Researcher: The target is a tetratricopeptide repeat domain protein from Alcanivorax, possibly just one domain of it, and the binder is a nanobody.

Target sequence: MSADDLGHIATLVRAAKRFPSHRRCLLGRALRIAQQALSCNAENHLAIRWLGVIWWQLGERRRGRALLYAAEVKALRGVS

Starting nanobody: QVQLQESGGGLVQAGGSLRLSCAASGSSGRILIMGWYRQAPGKEREFVATIVFVGVADYADSVKGRFTISRDNAKNTVYLQMNSLKPEDTAVYYCAVDLITLSDDPDNYRYWGQGTQVTVSS

In silico complex, binder last:
């Protein structure tokens, strides 16, 4: 995932908090970017983490939690 | 497009065991999460267990210690081992998978199986 993609996701998530009337649209756009990054590299733990954050904020708490934990497991694989 | 095929349901006495299986086919995307849900007559569908692709599982409190979820990534198959079954476990059990999609529609990520009946008699 490029630095531009990370910055773009972060901007959209921040805007979703600031502008509640556009929340689902902004989070949906962030979701698409993160999903595309994961499709390009399945080992991209940063993309998995953003998916977790986005789904949590979309109200899918169980899905969000599972993805956040998966991102931690993926990050730790790089140490071993 | 994903198709899900559940199997392994049936009738069992209380205290018994069953093993459910669900095979996913036709997927062009990555399967991030596989899980089991259940619906008893007159009740809403409820969460039972999920397993993420890295093997981490989560369980409903009512089934912890009795049910074990596992997955075989090579076969795109998820299993639910159900032990110490109780009459309250009687329900239709549904397999579900969460995919990576290229859509920005948050309502277009999960696919459901047809369900398999589990009946636990006292």
């Amino acid at each position: 995932m490029s630095a531009d993609d990370l910055g773009h996701i972060a901007t959209l998530v921040r805007a979703a908090k600031r502008f509640p009337s556009h929340r689902r649209c902004l989070l949906g756009r962030a979701l698409r970017i993160a999903q595309q990054a994961l499709s390009c590299n399945a080992e991209n733990h940063l993309a998995i983490r953003w998916l977790g954050v986005i789904w949590w904020q979309l109200g899918e708490r169980r899905r969000g939690r599972a993805l956040l934990y998966a991102a931690e497991v993926k990050a730790l694989r790089g140490v071993s | 497009q994903v198709q899900l095929q559940e199997s392994g349901g049936g009738l069992v006495q209380a205290g018994g065991s069953l093993r459910l299986s669900c095979a996913a086919s036709g997927s062009s995307g990555r399967i991030l999460i596989m899980g089991w849900y259940r619906q008893a007559p007159g009740k809403e569908r409820e969460f039972v267990a999920t397993i993420v692709f890295v093997g981490v599982a989560d369980y409903a409190d009512s089934v912890k210690g009795r049910f074990t979820i596992s997955r075989d990534n090579a076969k795109n198959t998820v299993y639910l081992q159900m032990n110490s079954l109780k009459p309250e476990d009687t329900a239709v059990y549904y397999c579900a998978v969460d995919l990576i999609t290229l859509s920005d529609d948050p309502d277009n990520y999960r696919y459901w199986g047809q369900g398999t009946q589990v009946t636990v008699s006292s």

Where is the site?

Modeller: It is a mostly helical surface mixing hydrophobic residues with arginines. Numbering is sequential along each chain, not by an antibody scheme. All structures and binding outcomes here come from prediction, not measurement.

Researcher: What does S103M do, in the nanobody's CDR3?

Modeller: S103 hydrogen-bonds to the target's Q35 through a backbone contact. With methionine, computed binding goes down. No reliable pose emerges, though the longer side chain may crowd this close approach.

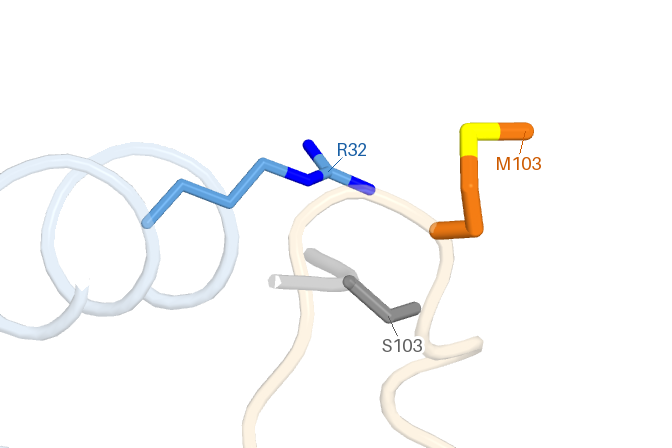
S103M near the target's R32, with the old side chain gray, the new one orange and target residues blue. Here and below, any dashes link polar atoms that lie close in one sampled model; the text follows the consensus of the predictions, so the two can differ.

Researcher: And I100V, in the same loop?

Modeller: I100 rests against the target's Q35 and L38. The variant is predicted to bind worse. Its placement is uncertain, but valine is a carbon shorter and may fill the space less well.

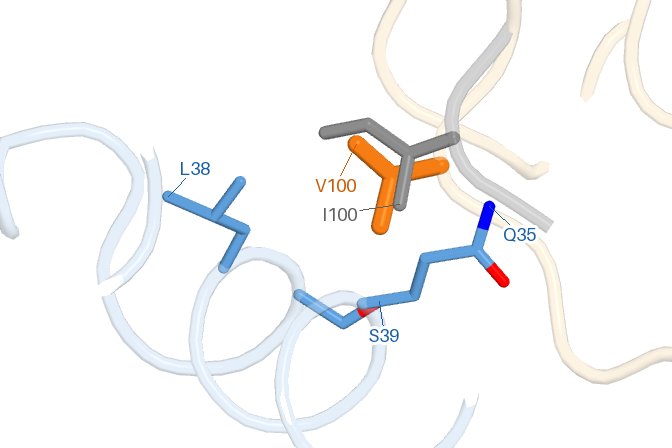
I100V with the target's Q35, L38 and S39.

Researcher: What about D98L?

Modeller: D98, also in CDR3, forms a salt bridge with the target's R63. Leucine is predicted to be damaging. The pose is unresolved, but a neutral side chain cannot pair with arginine's charge.

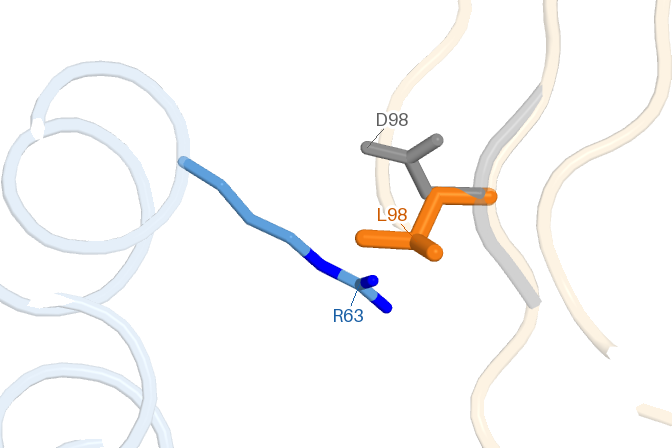
D98L laid onto the earlier pose, beside the target's R63.

Researcher: And the smaller D98A?

Modeller: It replaces the same partner of the target's R63. Computed binding again goes down, with no dependable pose. Since small and large neutral residues both fare worse, the missing charge is the likelier cause.

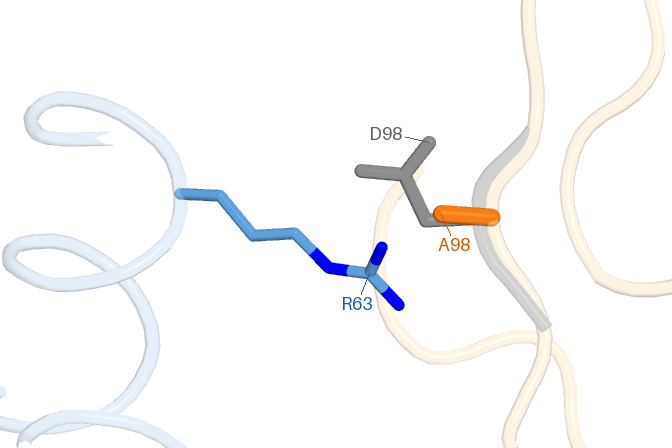
D98A laid onto the earlier pose, beside the target's R63.

Researcher: How does I100Y fare?

Modeller: Tyrosine replaces the isoleucine lying against the target's Q35 and L38. It is predicted to bind worse and cannot be placed reliably. Together with valine, this suggests the spot suits isoleucine's size and shape.

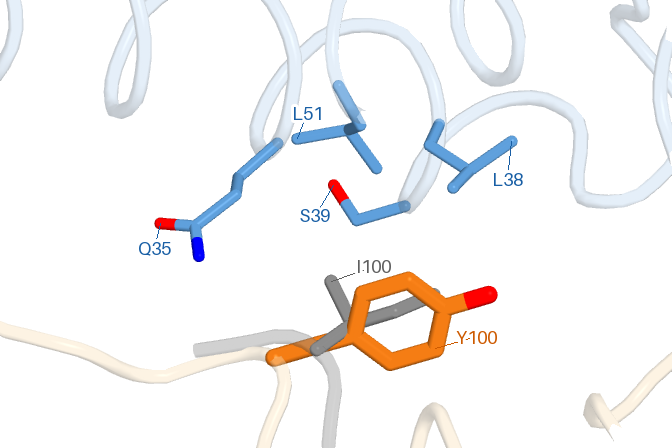
I100Y with the target's Q35, L38, S39 and L51.

Researcher: What about V56S/L99Y?

Modeller: V56 in CDR2 leans on the target's Y69, while L99 in CDR3 only grazes its Q35 and R63. The pair is predicted to be damaging, and the pose is unclear. Lost hydrophobic contact or added bulk could be responsible.

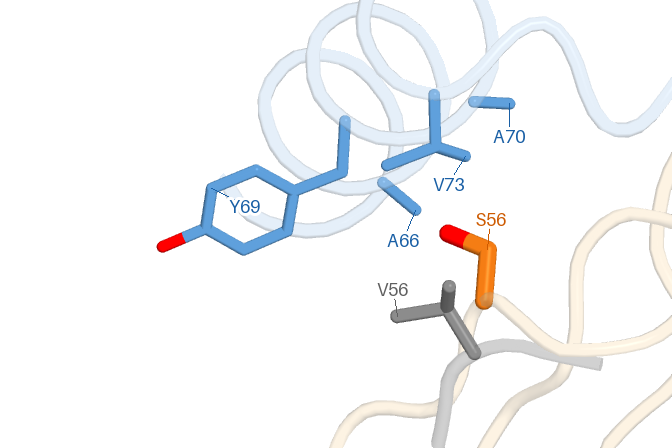
V56S with the target's A66, Y69, A70 and V73.

Researcher: And D104R?

Modeller: D104 in CDR3 lies against the target's G28 and R32. Reversing its charge sends computed binding down. There is no trustworthy pose, but repulsion from the target's arginines is plausible.

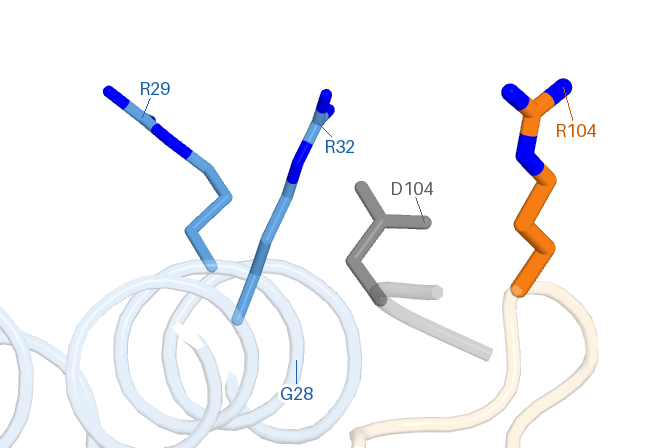
D104R laid onto the earlier pose, near the target's G28, R29 and R32.

Researcher: What happens with V56Y/D98Y?

Modeller: V56 contacts the target's Y69, and D98 pairs with its R63. This variant is predicted to bind worse, with no settled pose. Losing the salt bridge could suffice, so tyrosine at 56 cannot be judged separately.

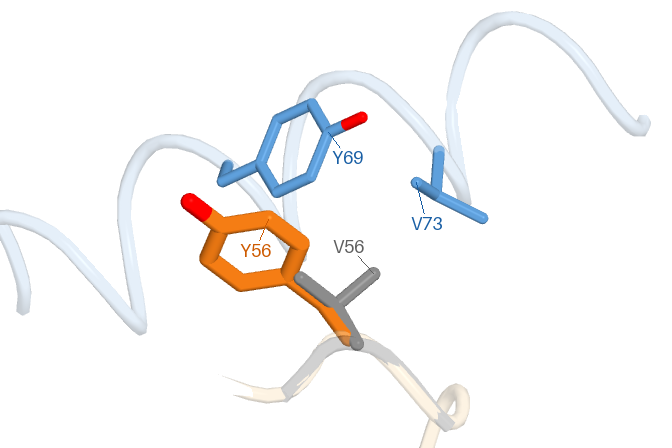
V56Y laid onto the earlier pose, near the target's Y69 and V73.

Researcher: And A57P/L102G?

Modeller: A57 in CDR2 has no consistent target contact, and L102 in CDR3 sits against the target's Q36. Computed binding goes up, and this becomes the working design.

The pose shifts, with P57 just brushing the target's Y69 and G102 its Q35. The nanobody's V52 gains the target's A70, and V54 gains E43 and I48. The nanobody's T101 loses its backbone hydrogen bond to the target's Q35, and P106 leaves the target's W55 and L58. Proline stiffens a backbone and glycine loosens it, so the loops may settle differently, but neither edit can be credited alone.

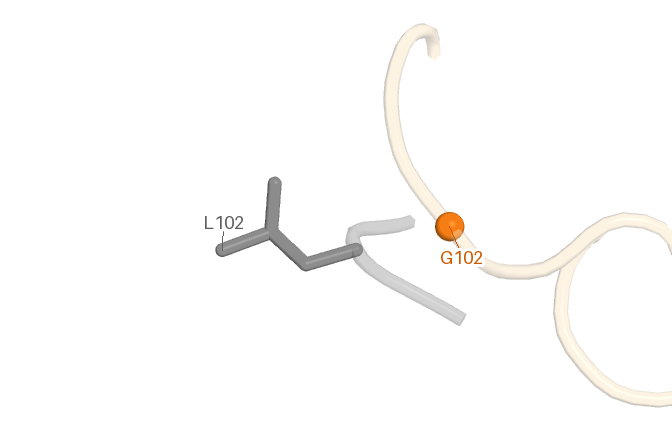
L102G with the old binder laid onto the new pose, and no target residue close enough to draw.

Researcher: What does D104H do to that design?

Modeller: In the shifted pose, D104 forms a salt bridge with the target's R24. The variant is predicted to bind far worse. Its pose is undetermined, but as with arginine, removing an acid from these basic surroundings probably costs attraction.

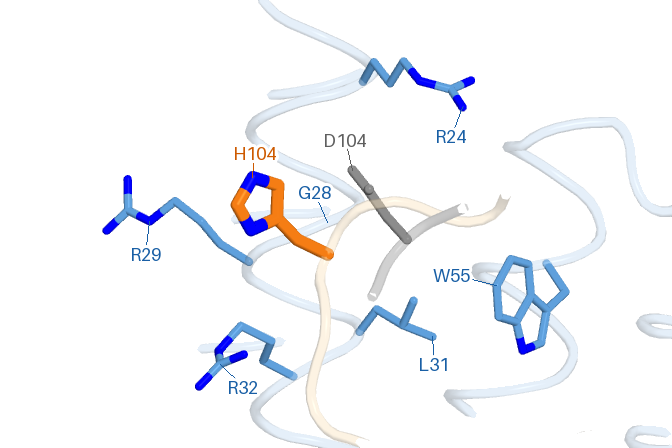
D104H with the target's R24, G28, R29, L31, R32 and W55.

Researcher: What about F53N, in CDR2?

Modeller: F53 now rests on A42, in a target loop. Asparagine is predicted to be advantageous and joins the working design. N53 hydrogen-bonds to the backbone of A42, so a small amide probably suits this loop better than a nonpolar ring.

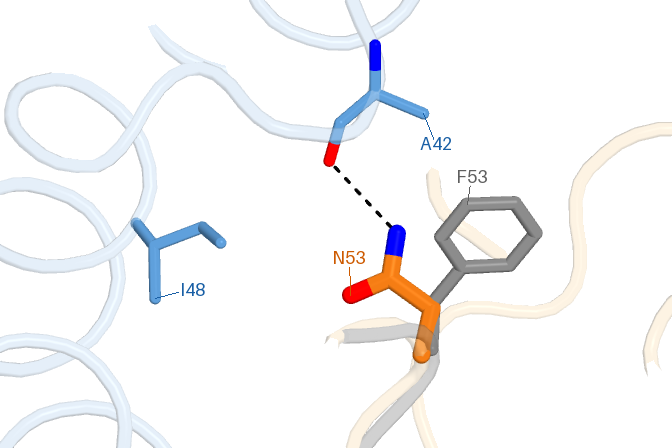
F53N with the target's A42 and I48.

Researcher: And V52Y/D98E?

Modeller: V52 in CDR2 nestles against the target's A66, L67 and A70, and D98 pairs with its R63. Computed binding goes down sharply, with no credible pose. Tyrosine may overfill the patch, or glutamate may hold its charge too far out. The two effects cannot be separated.

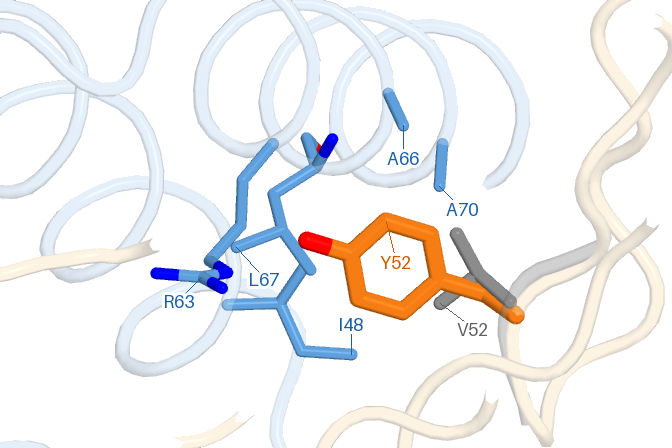
V52Y laid onto the earlier pose, among the target's I48, R63, A66, L67 and A70.

Researcher: How about L32F, in CDR1?

Modeller: L32 touches the target's L67. With phenylalanine, the nanobody is predicted to bind worse. F32 reaches the target's A66, L67 and A70, but in a different pose. The ring may intrude where the nanobody's V52 sits, so wider contact need not mean better fit.

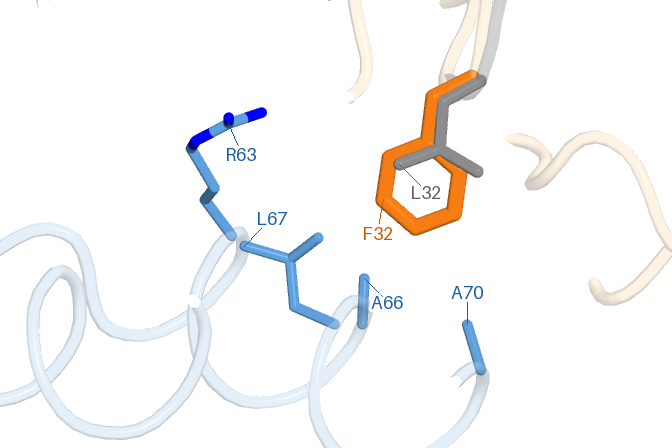
L32F with the old binder laid onto the new pose, near the target's R63, A66, L67 and A70.

Researcher: And Y109F, in CDR3?

Modeller: Y109 lies against the target's Q35 and W55 and hydrogen-bonds to Q35. Removing its hydroxyl makes computed binding go up, so the working design takes the edit. F109 keeps W55, while the nanobody's I33 gains contact with the target's R63, and D58 a salt bridge with R62. The ring seems to matter more than the hydroxyl, and the gain may come from these adjustments elsewhere.

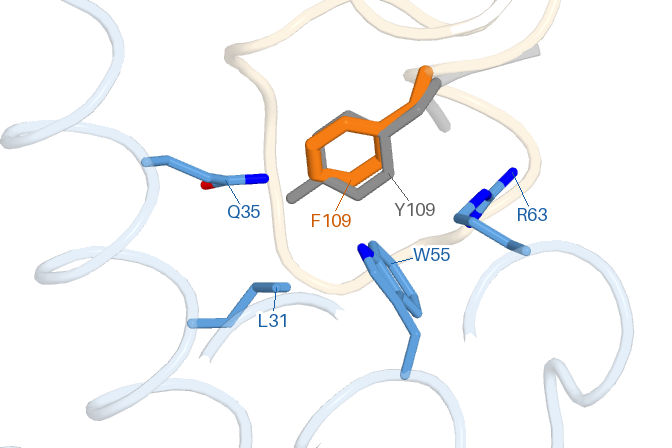
Y109F with the target's L31, Q35, W55 and R63.

Researcher: What about L32S/I33R?

Modeller: In CDR1, L32 contacts the target's L38 and L67, and I33 its R63 and L67. The pair is predicted to be severely damaging, and no firm pose results. Serine gives up hydrophobic surface and arginine brings positive charge toward R63, so either could contribute.

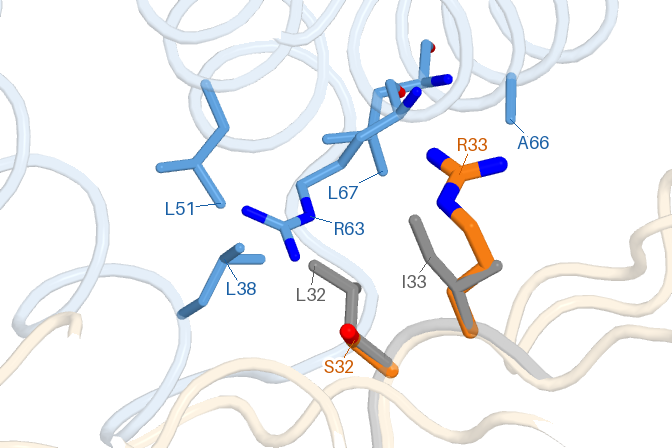
L32S/I33R laid onto the earlier pose, near the target's L38, L51, R63, A66 and L67.

Researcher: And N53R/D104H?

Modeller: N53 hydrogen-bonds to the backbone of the target's A42, while D104 now only skims its R24, G28, L31 and W55. The variant is predicted to bind far worse. R53 hardly reaches A42, and H104 lies against the target's R32. The nanobody's V54 and I100 lose backbone hydrogen bonds to the target's K74 and Q35, respectively. D104H was already costly alone in an earlier design, so the share due to N53R is unknown.

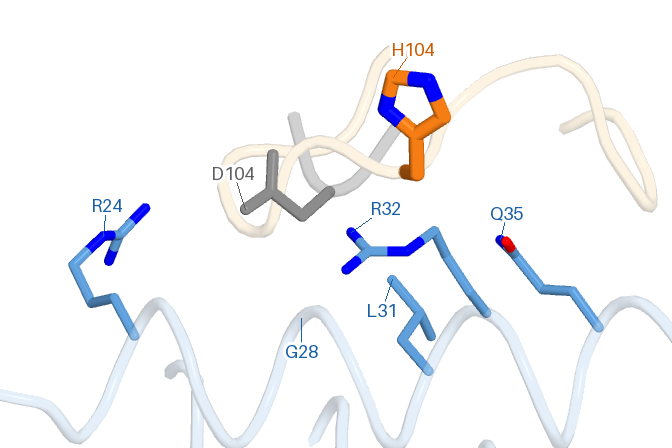
D104H with the target's R24, G28, L31, R32 and Q35.

Researcher: Which design comes out best overall?

Modeller: The one carrying F53N/A57P/L102G/Y109F. It is predicted to bind far better than the start, with moderate confidence in the modelled interface.

Final sequence: QVQLQESGGGLVQAGGSLRLSCAASGSSGRILIMGWYRQAPGKEREFVATIVNVGVPDYADSVKGRFTISRDNAKNTVYLQMNSLKPEDTAVYYCAVDLITGSDDPDNFRYWGQGTQVTVSS

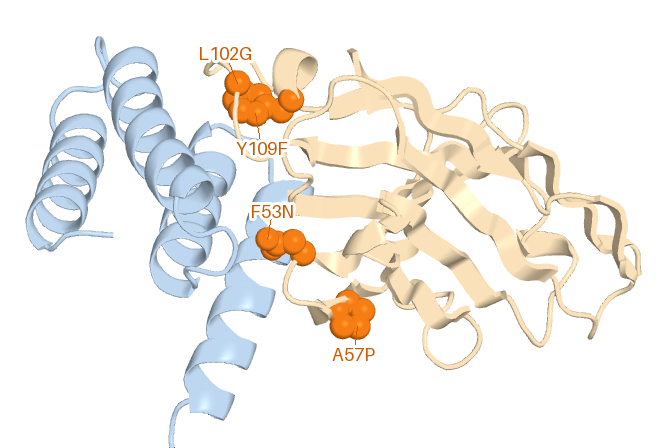
The final complex, with the target pale blue, the nanobody pale orange and side chains that differ from the start as orange spheres.

Researcher: So what does this target want from a binder?

Modeller: The predictions favor aliphatic side chains on its hydrophobic helical surface: the nanobody's L32, I33, V52, V54, V56 and I100 cover the target's L38, I48, L67, Y69 and A70. They favor acids near its arginines, with the nanobody's D98 facing R63, D58 facing R62 and R65, and D104 near R24. Asparagine at nanobody position 53 suits the backbone of the target's A42, and phenylalanine at 109 suits its W55. Proline at 57 and glycine at 102 are supported only as a pair.

The predictions argue against removing the acids at 98 or 104, adding positive charge near the target's arginines, lengthening S103 to methionine, shrinking I100, or putting aromatic rings at 32 or 100.